The target was Synaptojanin-2-binding protein from Autobranchia, or possibly a single domain of it.

Target sequence: MADIPSTEIILDRGDAGLGFNIRGGVDIPHVQGDTGIFVTKIRENGAAFKDGRLKEGDKILEINGLKLDHVTHSEAVKCFVEAGTSVHLIVQHGAEEAICNKHRG

Starting nanobody (VHH) sequence, numbered sequentially along the chain: QVQLQESGGGLVQAGGSLRLSCAASGNISSIESMGWYRQAPGKEREFVAGISSGGTSYADSVKGRFTISRDNAKNTVYLQMNSLKPEDTAVYYCAAELKYVPDLYWGQGTQVTVSS

Predicted structure:
Amino acid sequence: MADIPSTEIILDRGDAGLGFNIRGGVDIPHVQGDTGIFVTKIRENGAAFKDGRLKEGDKILEINGLKLDHVTHSEAVKCFVEAGTSVHLIVQHGAEEAICNKHRG
Amino acid sequence: QVQLQESGGGLVQAGGSLRLSCAASGNISSIESMGWYRQAPGKEREFVAGISSGGTSYADSVKGRFTISRDNAKNTVYLQMNSLKPEDTAVYYCAAELKYVPDLYWGQGTQVTVSS
């Protein structure tokens, strides 16, 4: 399996919020075989859209230094809610597609 | 979009009661939980009470005095505040947690002032 490089994205949470949805977690995985946290929707007028680097299908590995590799969905949402205004993400771009392609072979 | 509108704040004597309301509108089907936070002058915003399908929860400082409830038909959450103390003086904010959205959504706040 090819390694997907990780990238840091720093978002400034504005009045409209981060502006994306997440799916995943150990209790309700989004991607078969991967319990990580994935970006599933990016809304206009939010921090992620204005920044432009985060994309649907990206996997979020860390937020403000906290790893999201073994959390429930609700725990992940809480990590984001509690992250404050300066949100530092470690992200693997295109991870959902890469994982799904491996499983389909 | 979810809109939250608080009401019911005001001035009350210590030992008195108030009932706060928070009406939700817009995309209310996405709300996972609702709750109340408060912010006293010079202090950080703190959790007061929350309600979801899994039940209710309360900050230790309000247990036994405050009761959170929900009217699903009106999409409204209530905070019944009894035995009020001057220390309860704060702006009270309604908040909503959406299932797939990693942001809390806030109302504008309503002032509660408890005089001795």

All structures and changes in binding were computational predictions, not measurements.

In the first step, mutating glutamate 97 to threonine in the binder's CDR3 was predicted to leave the target with an essentially unchanged partner. Glu97 had only grazed target Val77, whereas Thr97 rested against Val81 on the same helix. Binder Glu32 also gained a hydrogen bond to target Ser74. These contacts brought no clear benefit, and the starting design remained the baseline.

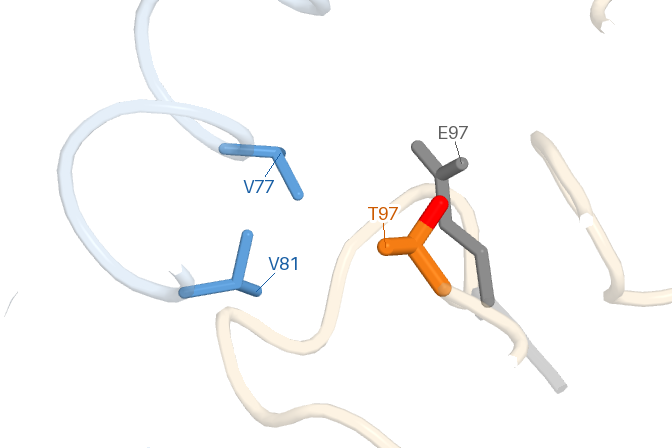
Glutamate 97 to threonine beside target Val77 and Val81, with the old side chain in gray, the new one in orange and target residues in blue. Dashes in these pictures mark polar contacts in a single prediction; the discussion ignores those that don't recur across predictions.

As a variant of the baseline, tyrosine 100 to arginine in CDR3 was predicted to be a much weaker binder. Tyr100 had lain against target Asn21, Arg23 and His73 while hydrogen bonding, main chain to main chain, with the strand residue Ile22. The variant could not be placed reliably on the target, so the cause was unclear, and the mutation was dropped.

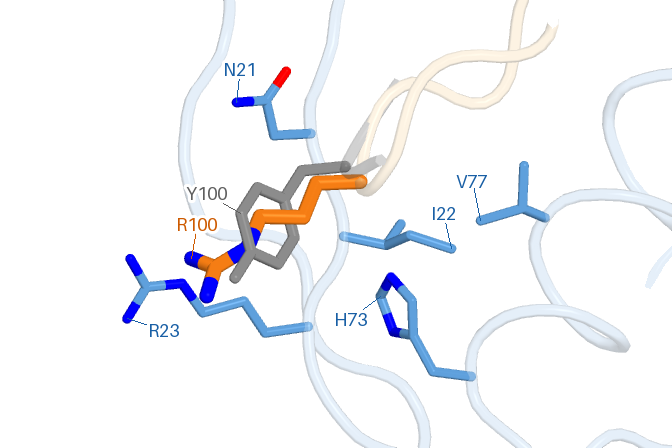
Tyrosine 100 to arginine, with target Asn21, Ile22, Arg23, His73 and Val77.

Compared with the baseline, the binder carrying aspartate 103 to lysine in CDR3 showed a large loss of predicted affinity. Asp103 had formed a salt bridge with target Arg13, sat against Gly17 and Leu18, and hydrogen bonded to the Leu18 backbone. No dependable binding mode emerged for the variant. Lysine can neither pair with arginine nor accept a hydrogen bond from a backbone amide, which probably made it unsuited to this target loop. Aspartate was retained.

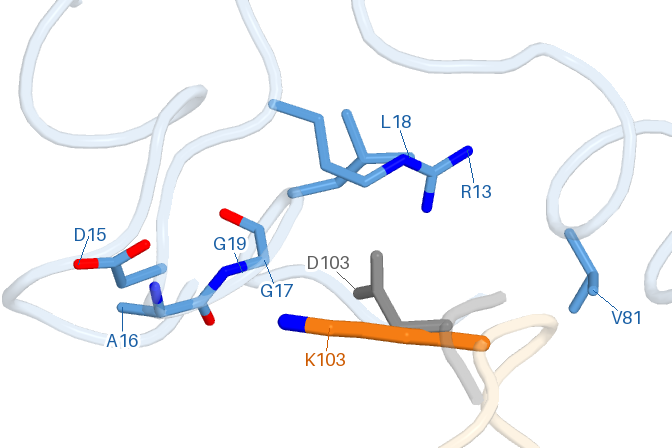
Aspartate 103 to lysine, laid onto the earlier design's pose, with target Arg13, Asp15, Gly17, Leu18 and Gly19.

Proline 102 to valine, also in CDR3, was a likely improvement according to the model. Pro102 had contacted target Phe20 and Phe80, with a hydrogen bond from its backbone to Arg13. Val102 kept these interactions, reached Leu18 and Ile22 as well, and formed a backbone hydrogen bond with the main chain of Phe20. The branched side chain appeared to fill this hydrophobic pocket better, and valine also supplies the amide hydrogen that proline lacks. This variant became the baseline.

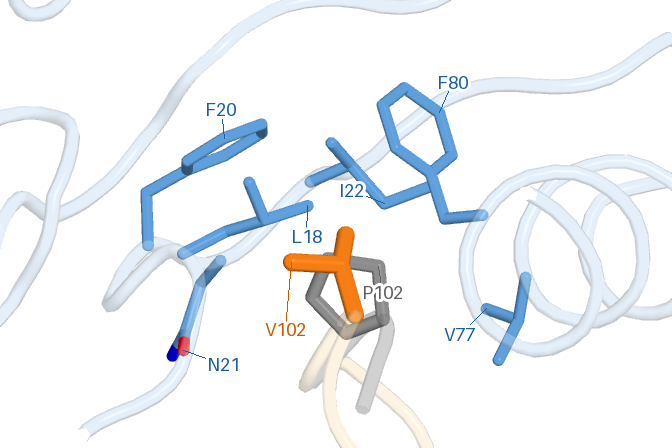
Proline 102 to valine, with target Leu18, Phe20, Asn21, Ile22, Val77 and Phe80.

When lysine 99 to tryptophan and tyrosine 100 to lysine were introduced together, the nanobody was predicted to be a far looser partner for the target. The backbone of Lys99 had hydrogen bonded to target His73, and Tyr100 had bridged that residue and the strand carrying Asn21 and Arg23. The variant's position on the target was uncertain, and the loss could not be assigned to either mutation. Neither was kept.

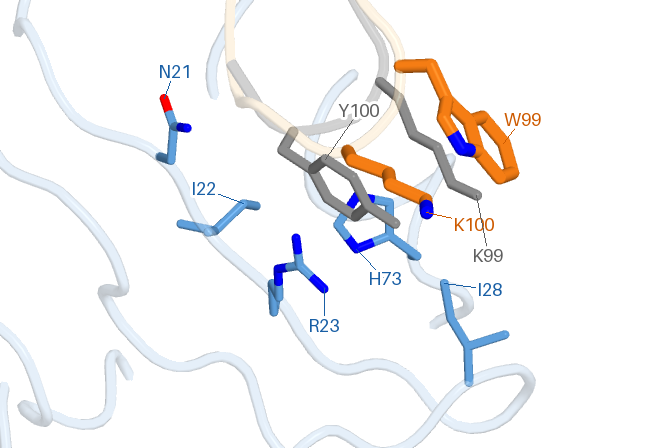
Lysine 99 to tryptophan and tyrosine 100 to lysine, laid onto the earlier design's pose, with target Asn21, Ile22, Arg23, Ile28 and His73.

The next variant, tyrosine 100 to methionine, was computed to bind much more weakly than the baseline. It replaced the ring lying against target Asn21, Arg23 and His73 with a flexible, uncharged chain, and it yielded no trustworthy complex. A nonpolar side chain was evidently not enough in this background, although the contacts did not reveal why. Tyrosine stayed.

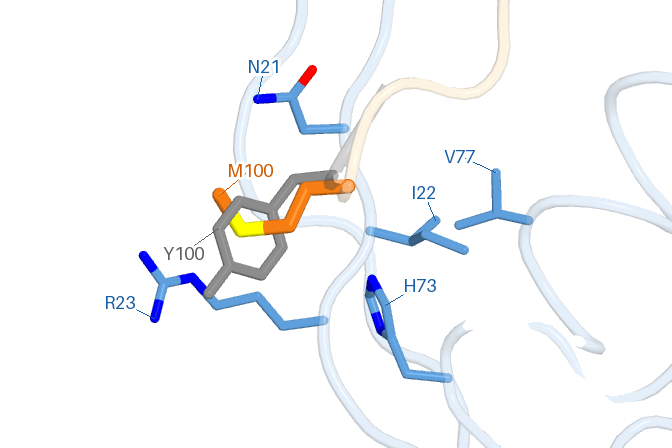
Tyrosine 100 to methionine, with target Asn21, Ile22, Arg23, His73 and Val77.

Relative to the baseline, the binder carrying both leucine 98 to tyrosine and aspartate 103 to glycine in CDR3 showed a steep drop in predicted affinity. Leu98 had only brushed target Val77, whereas Asp103 had paired with Arg13 and, in this baseline, hydrogen bonded to the backbones of Leu18 and Gly19. The variant had no well-defined placement. Removing the carboxylate was a plausible cause, but this step could not separate the two mutations, and both were discarded.

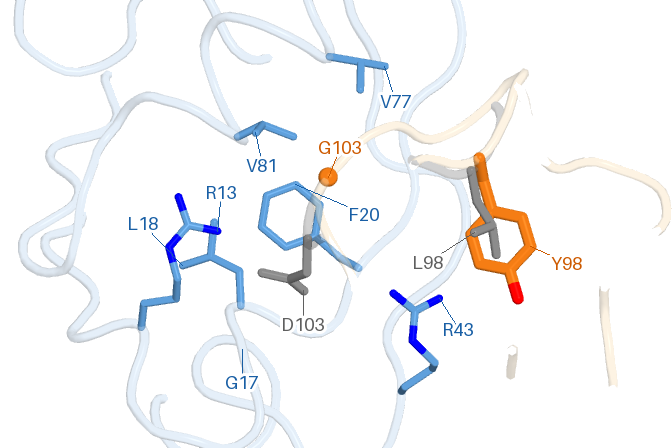
Leucine 98 to tyrosine and aspartate 103 to glycine, laid onto the earlier design's pose, with target Arg13, Gly17, Leu18, Phe20, Val77 and Val81.

Valine 102 to methionine was predicted to be a major setback. Val102 had nestled among target Leu18, Phe20, Ile22 and Phe80, but the methionine variant could not be positioned with confidence. Since both residues are hydrophobic, shape probably mattered, with the longer, unbranched chain fitting the pocket poorly. The baseline kept its valine.

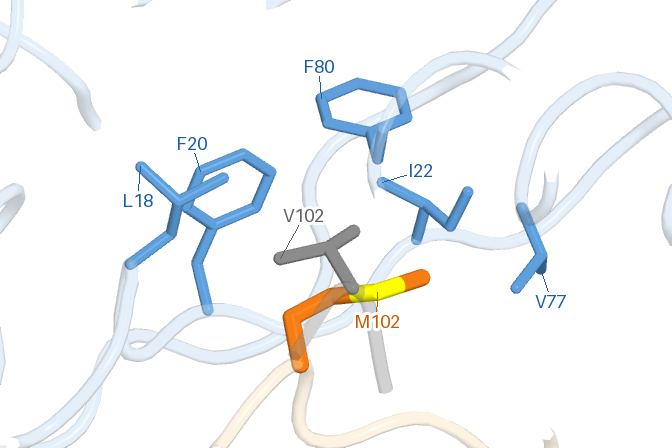
Valine 102 to methionine, with target Leu18, Phe20, Ile22, Val77 and Phe80.

With glutamate 32 to leucine in CDR1 and glutamate 97 to threonine in CDR3 engineered in together, the binder was expected to be a tighter partner for the target. Glu32 had made no consistent contact, whereas Leu32 lay against target Ser74 and Val77. Position 97 shifted its contact from Val77 to Val81. The hydrogen bond to target His73 passed from the backbone of Lys99 to that of Tyr100, and Val102 lost its main-chain bond with Phe20.

Replacing two charged side chains with uncharged ones plausibly suited the largely nonpolar face of this helix. Thr97 alone had been neutral in the starting design, which pointed toward Leu32 or the combination, but Leu32 was not tested without it. Both mutations entered the baseline.

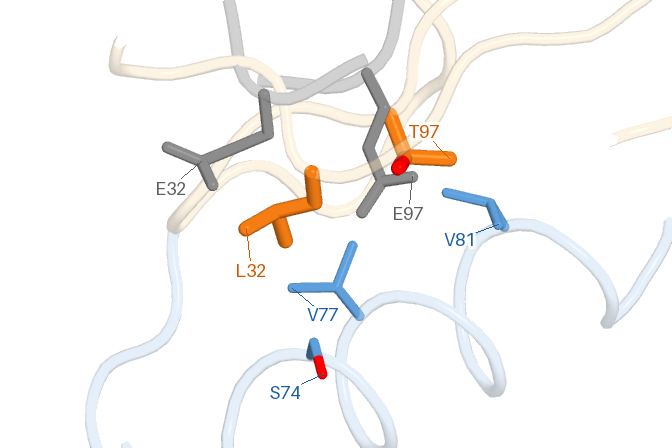
Glutamate 32 to leucine and glutamate 97 to threonine, with target Ser74, Val77 and Val81.

As a variant of this new baseline, tyrosine 100 to asparagine was predicted to bind about equally well. Asn100 preserved the backbone hydrogen bonds to target Ile22 and His73 and the contact with Arg23. In place of the ring's packing against His73, its side chain formed a hydrogen bond to that residue. The aromatic ring therefore seemed dispensable in this background, but with no clear gain, Tyr100 was retained.

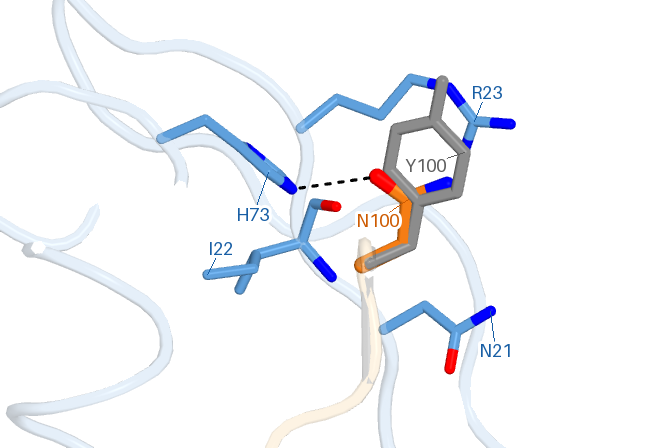
Tyrosine 100 to asparagine, with target Asn21, Ile22, Arg23 and His73.

Against the baseline, the binder carrying aspartate 103 to leucine showed a large loss of computed affinity, and its binding mode was unresolved. Leucine resembles aspartate in shape but cannot form the salt bridge with target Arg13 or the side-chain hydrogen bonds to the Leu18 and Gly19 backbones. The site thus appeared to need polar chemistry rather than simple filling, and the mutation was rejected.

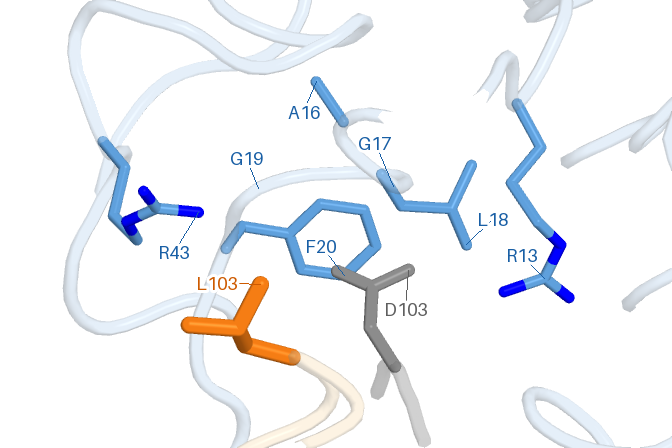
Aspartate 103 to leucine, with target Arg13, Gly17, Leu18, Gly19 and Phe20.

Tyrosine 100 to arginine, now made in the current baseline, was predicted to be a wash. Arg100 kept the backbone bonds to target Ile22 and His73 and lay against Ile22, Arg23 and His73, although its positive charge came close to that of Arg23. The added contact with Ile22 may have offset some repulsion. The same mutation had fared far worse in the starting design, so tolerance here apparently depended on the rest of the interface. The baseline was unchanged.

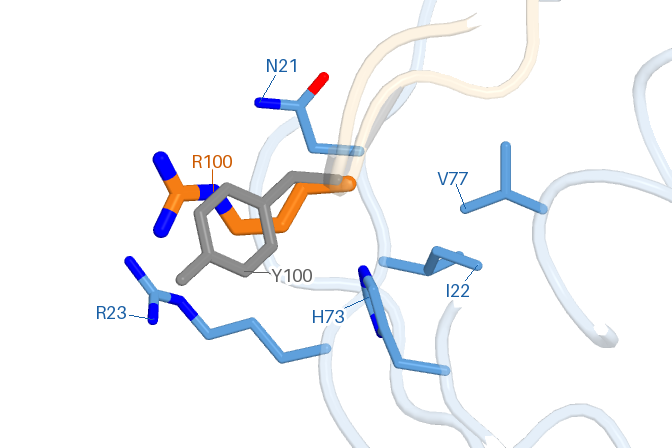
Tyrosine 100 to arginine, with target Asn21, Ile22, Arg23, His73 and Val77.

Introducing leucine 32 to tryptophan in CDR1 along with leucine 104 to phenylalanine in CDR3 gave the target a much looser partner in the model. Trp32 still touched target Ser74 but no longer reached Val77, while Phe104 contacted Val81 as leucine had. The hydrogen bond to His73 reverted from the Tyr100 backbone to that of Lys99. The larger rings may have disturbed the fit against the helix, but their separate effects were unknown. Both leucines were kept.

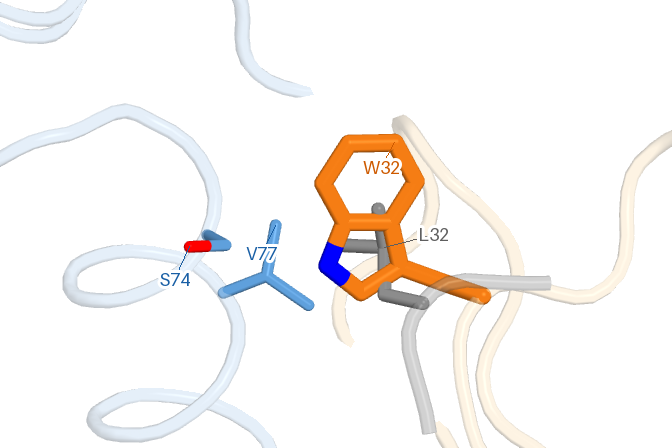
Leucine 32 to tryptophan, with target Ser74 and Val77.

The variant with valine 101 to alanine in CDR3 was predicted to be a far weaker binder than the baseline. Val101 had made only glancing contacts with target Phe20, Asn21, Arg43, Val77 and Val81, and alanine retained all but the one with Val81. The bond to His73 again moved from Tyr100 to Lys99. These small changes did not readily explain so large a loss. Valine, which favors an extended backbone, may have helped hold CDR3 in shape, and it remained in place.

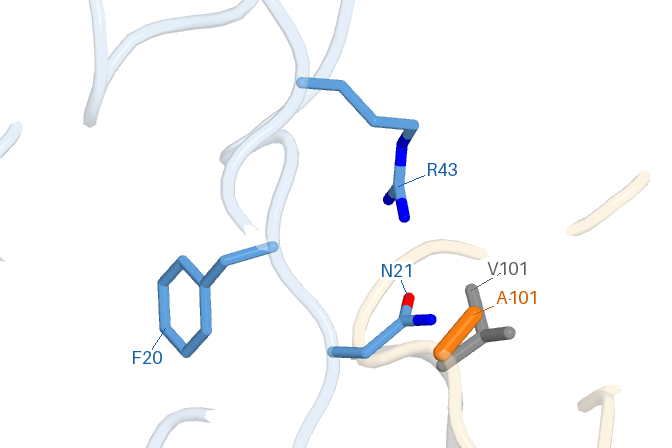
Valine 101 to alanine, with target Phe20, Asn21 and Arg43.

In comparison with the baseline, the binder carrying tyrosine 100 to threonine and valine 102 to tryptophan showed a sharp fall in predicted affinity. The original residues had engaged the target strand at Ile22 and Arg23 and the pocket lined by Leu18, Phe20, Ile22 and Phe80. No credible complex was obtained for the variant. Overfilling of the pocket would be consistent with the methionine result at position 102, but a contribution from Thr100 could not be excluded. Neither mutation was adopted.

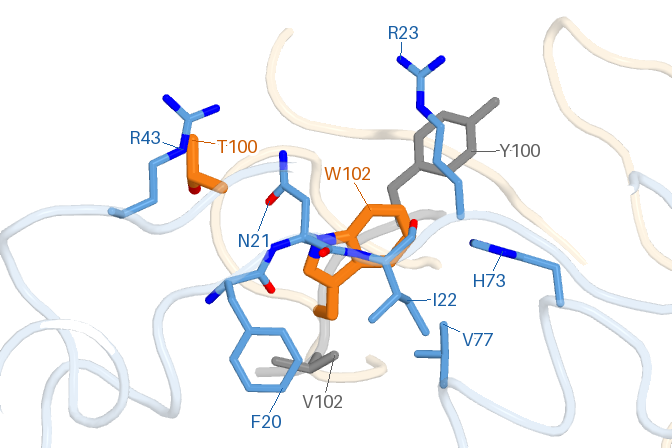
Tyrosine 100 to threonine and valine 102 to tryptophan, with target Phe20, Asn21, Ile22, Arg23, His73 and Val77.

Leucine 32 to glutamine was modelled as a large setback. Gln32 stayed against target Ser74 but lost the contact with Val77, as Trp32 had. A polar amide is a poor match for the methyl groups of valine, and this single mutation supported the inference that leucine contributed by covering that part of the helix. Leu32 was retained.

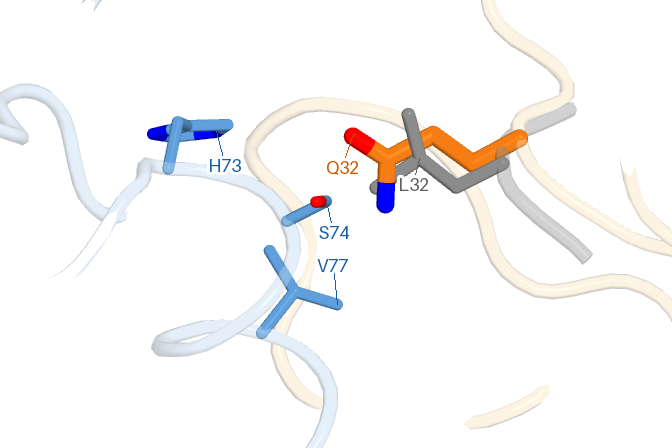
Leucine 32 to glutamine, with target His73, Ser74 and Val77.

When aspartate 103 to glycine was introduced on its own, the nanobody was predicted to be a far looser partner, with no reliable placement on the target. Glycine removed the side chain that had paired with target Arg13 and bonded to the Leu18 and Gly19 backbones, and it probably made CDR3 more flexible. This loss could have sufficed to explain the earlier result with Tyr98 and Gly103. The baseline stood.

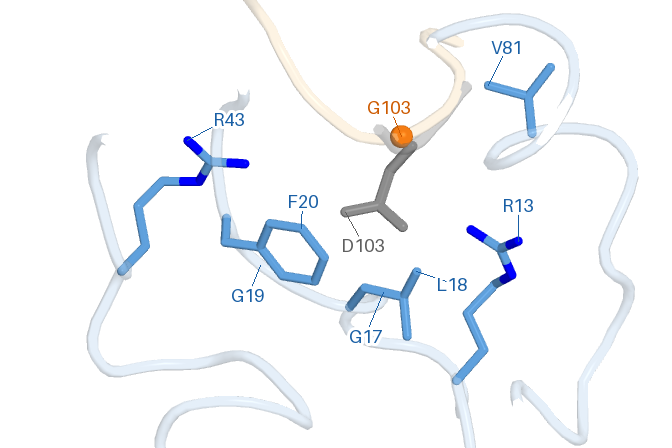
Aspartate 103 to glycine, laid onto the earlier design's pose, with target Arg13, Gly17, Leu18, Gly19 and Phe20.

The best design overall combined proline 102 to valine, glutamate 32 to leucine and glutamate 97 to threonine. It was predicted to bind far better than the starting nanobody, with moderate confidence in the modelled interface.

Final sequence: QVQLQESGGGLVQAGGSLRLSCAASGNISSILSMGWYRQAPGKEREFVAGISSGGTSYADSVKGRFTISRDNAKNTVYLQMNSLKPEDTAVYYCAATLKYVVDLYWGQGTQVTVSS

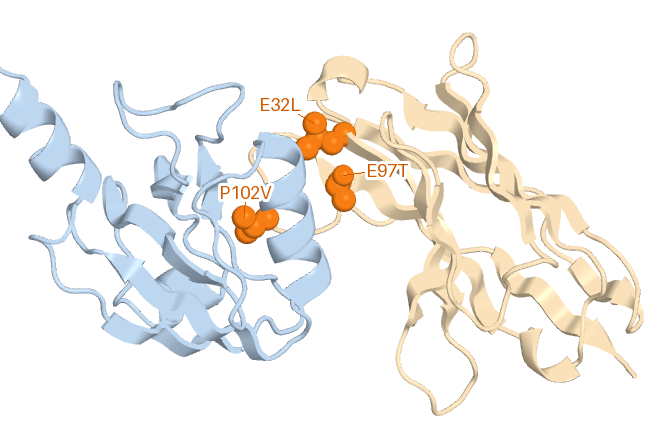
The whole final complex, with the target in pale blue, the binder in pale orange and the side chains that differ from the start as orange spheres.

For this target, the predictions favored a CDR3 anchored by two adjacent residues. Position 103 called for aspartate, pairing with target Arg13 and the Leu18 and Gly19 backbones. Position 102 called for a compact, branched hydrophobic residue, with valine the best tested in the pocket of target Leu18, Phe20, Ile22 and Phe80. Binder Val101 also mattered despite its light contacts. Position 100 supplied backbone bonds to target Ile22 and His73. Tyrosine served there throughout, while asparagine and arginine were tolerated in the final background.

Along the target helix, the predictions favored leucine at binder position 32 against Ser74 and Val77, accompanied by Thr97 and Leu104 against Val81. They argued against a positive, hydrophobic or absent side chain at 103, a longer one at 102, alanine at 101, glutamine at 32, and paired aromatic replacements at 32 and 104. They also cautioned against assuming that a substitution at position 100 would behave alike in different backgrounds.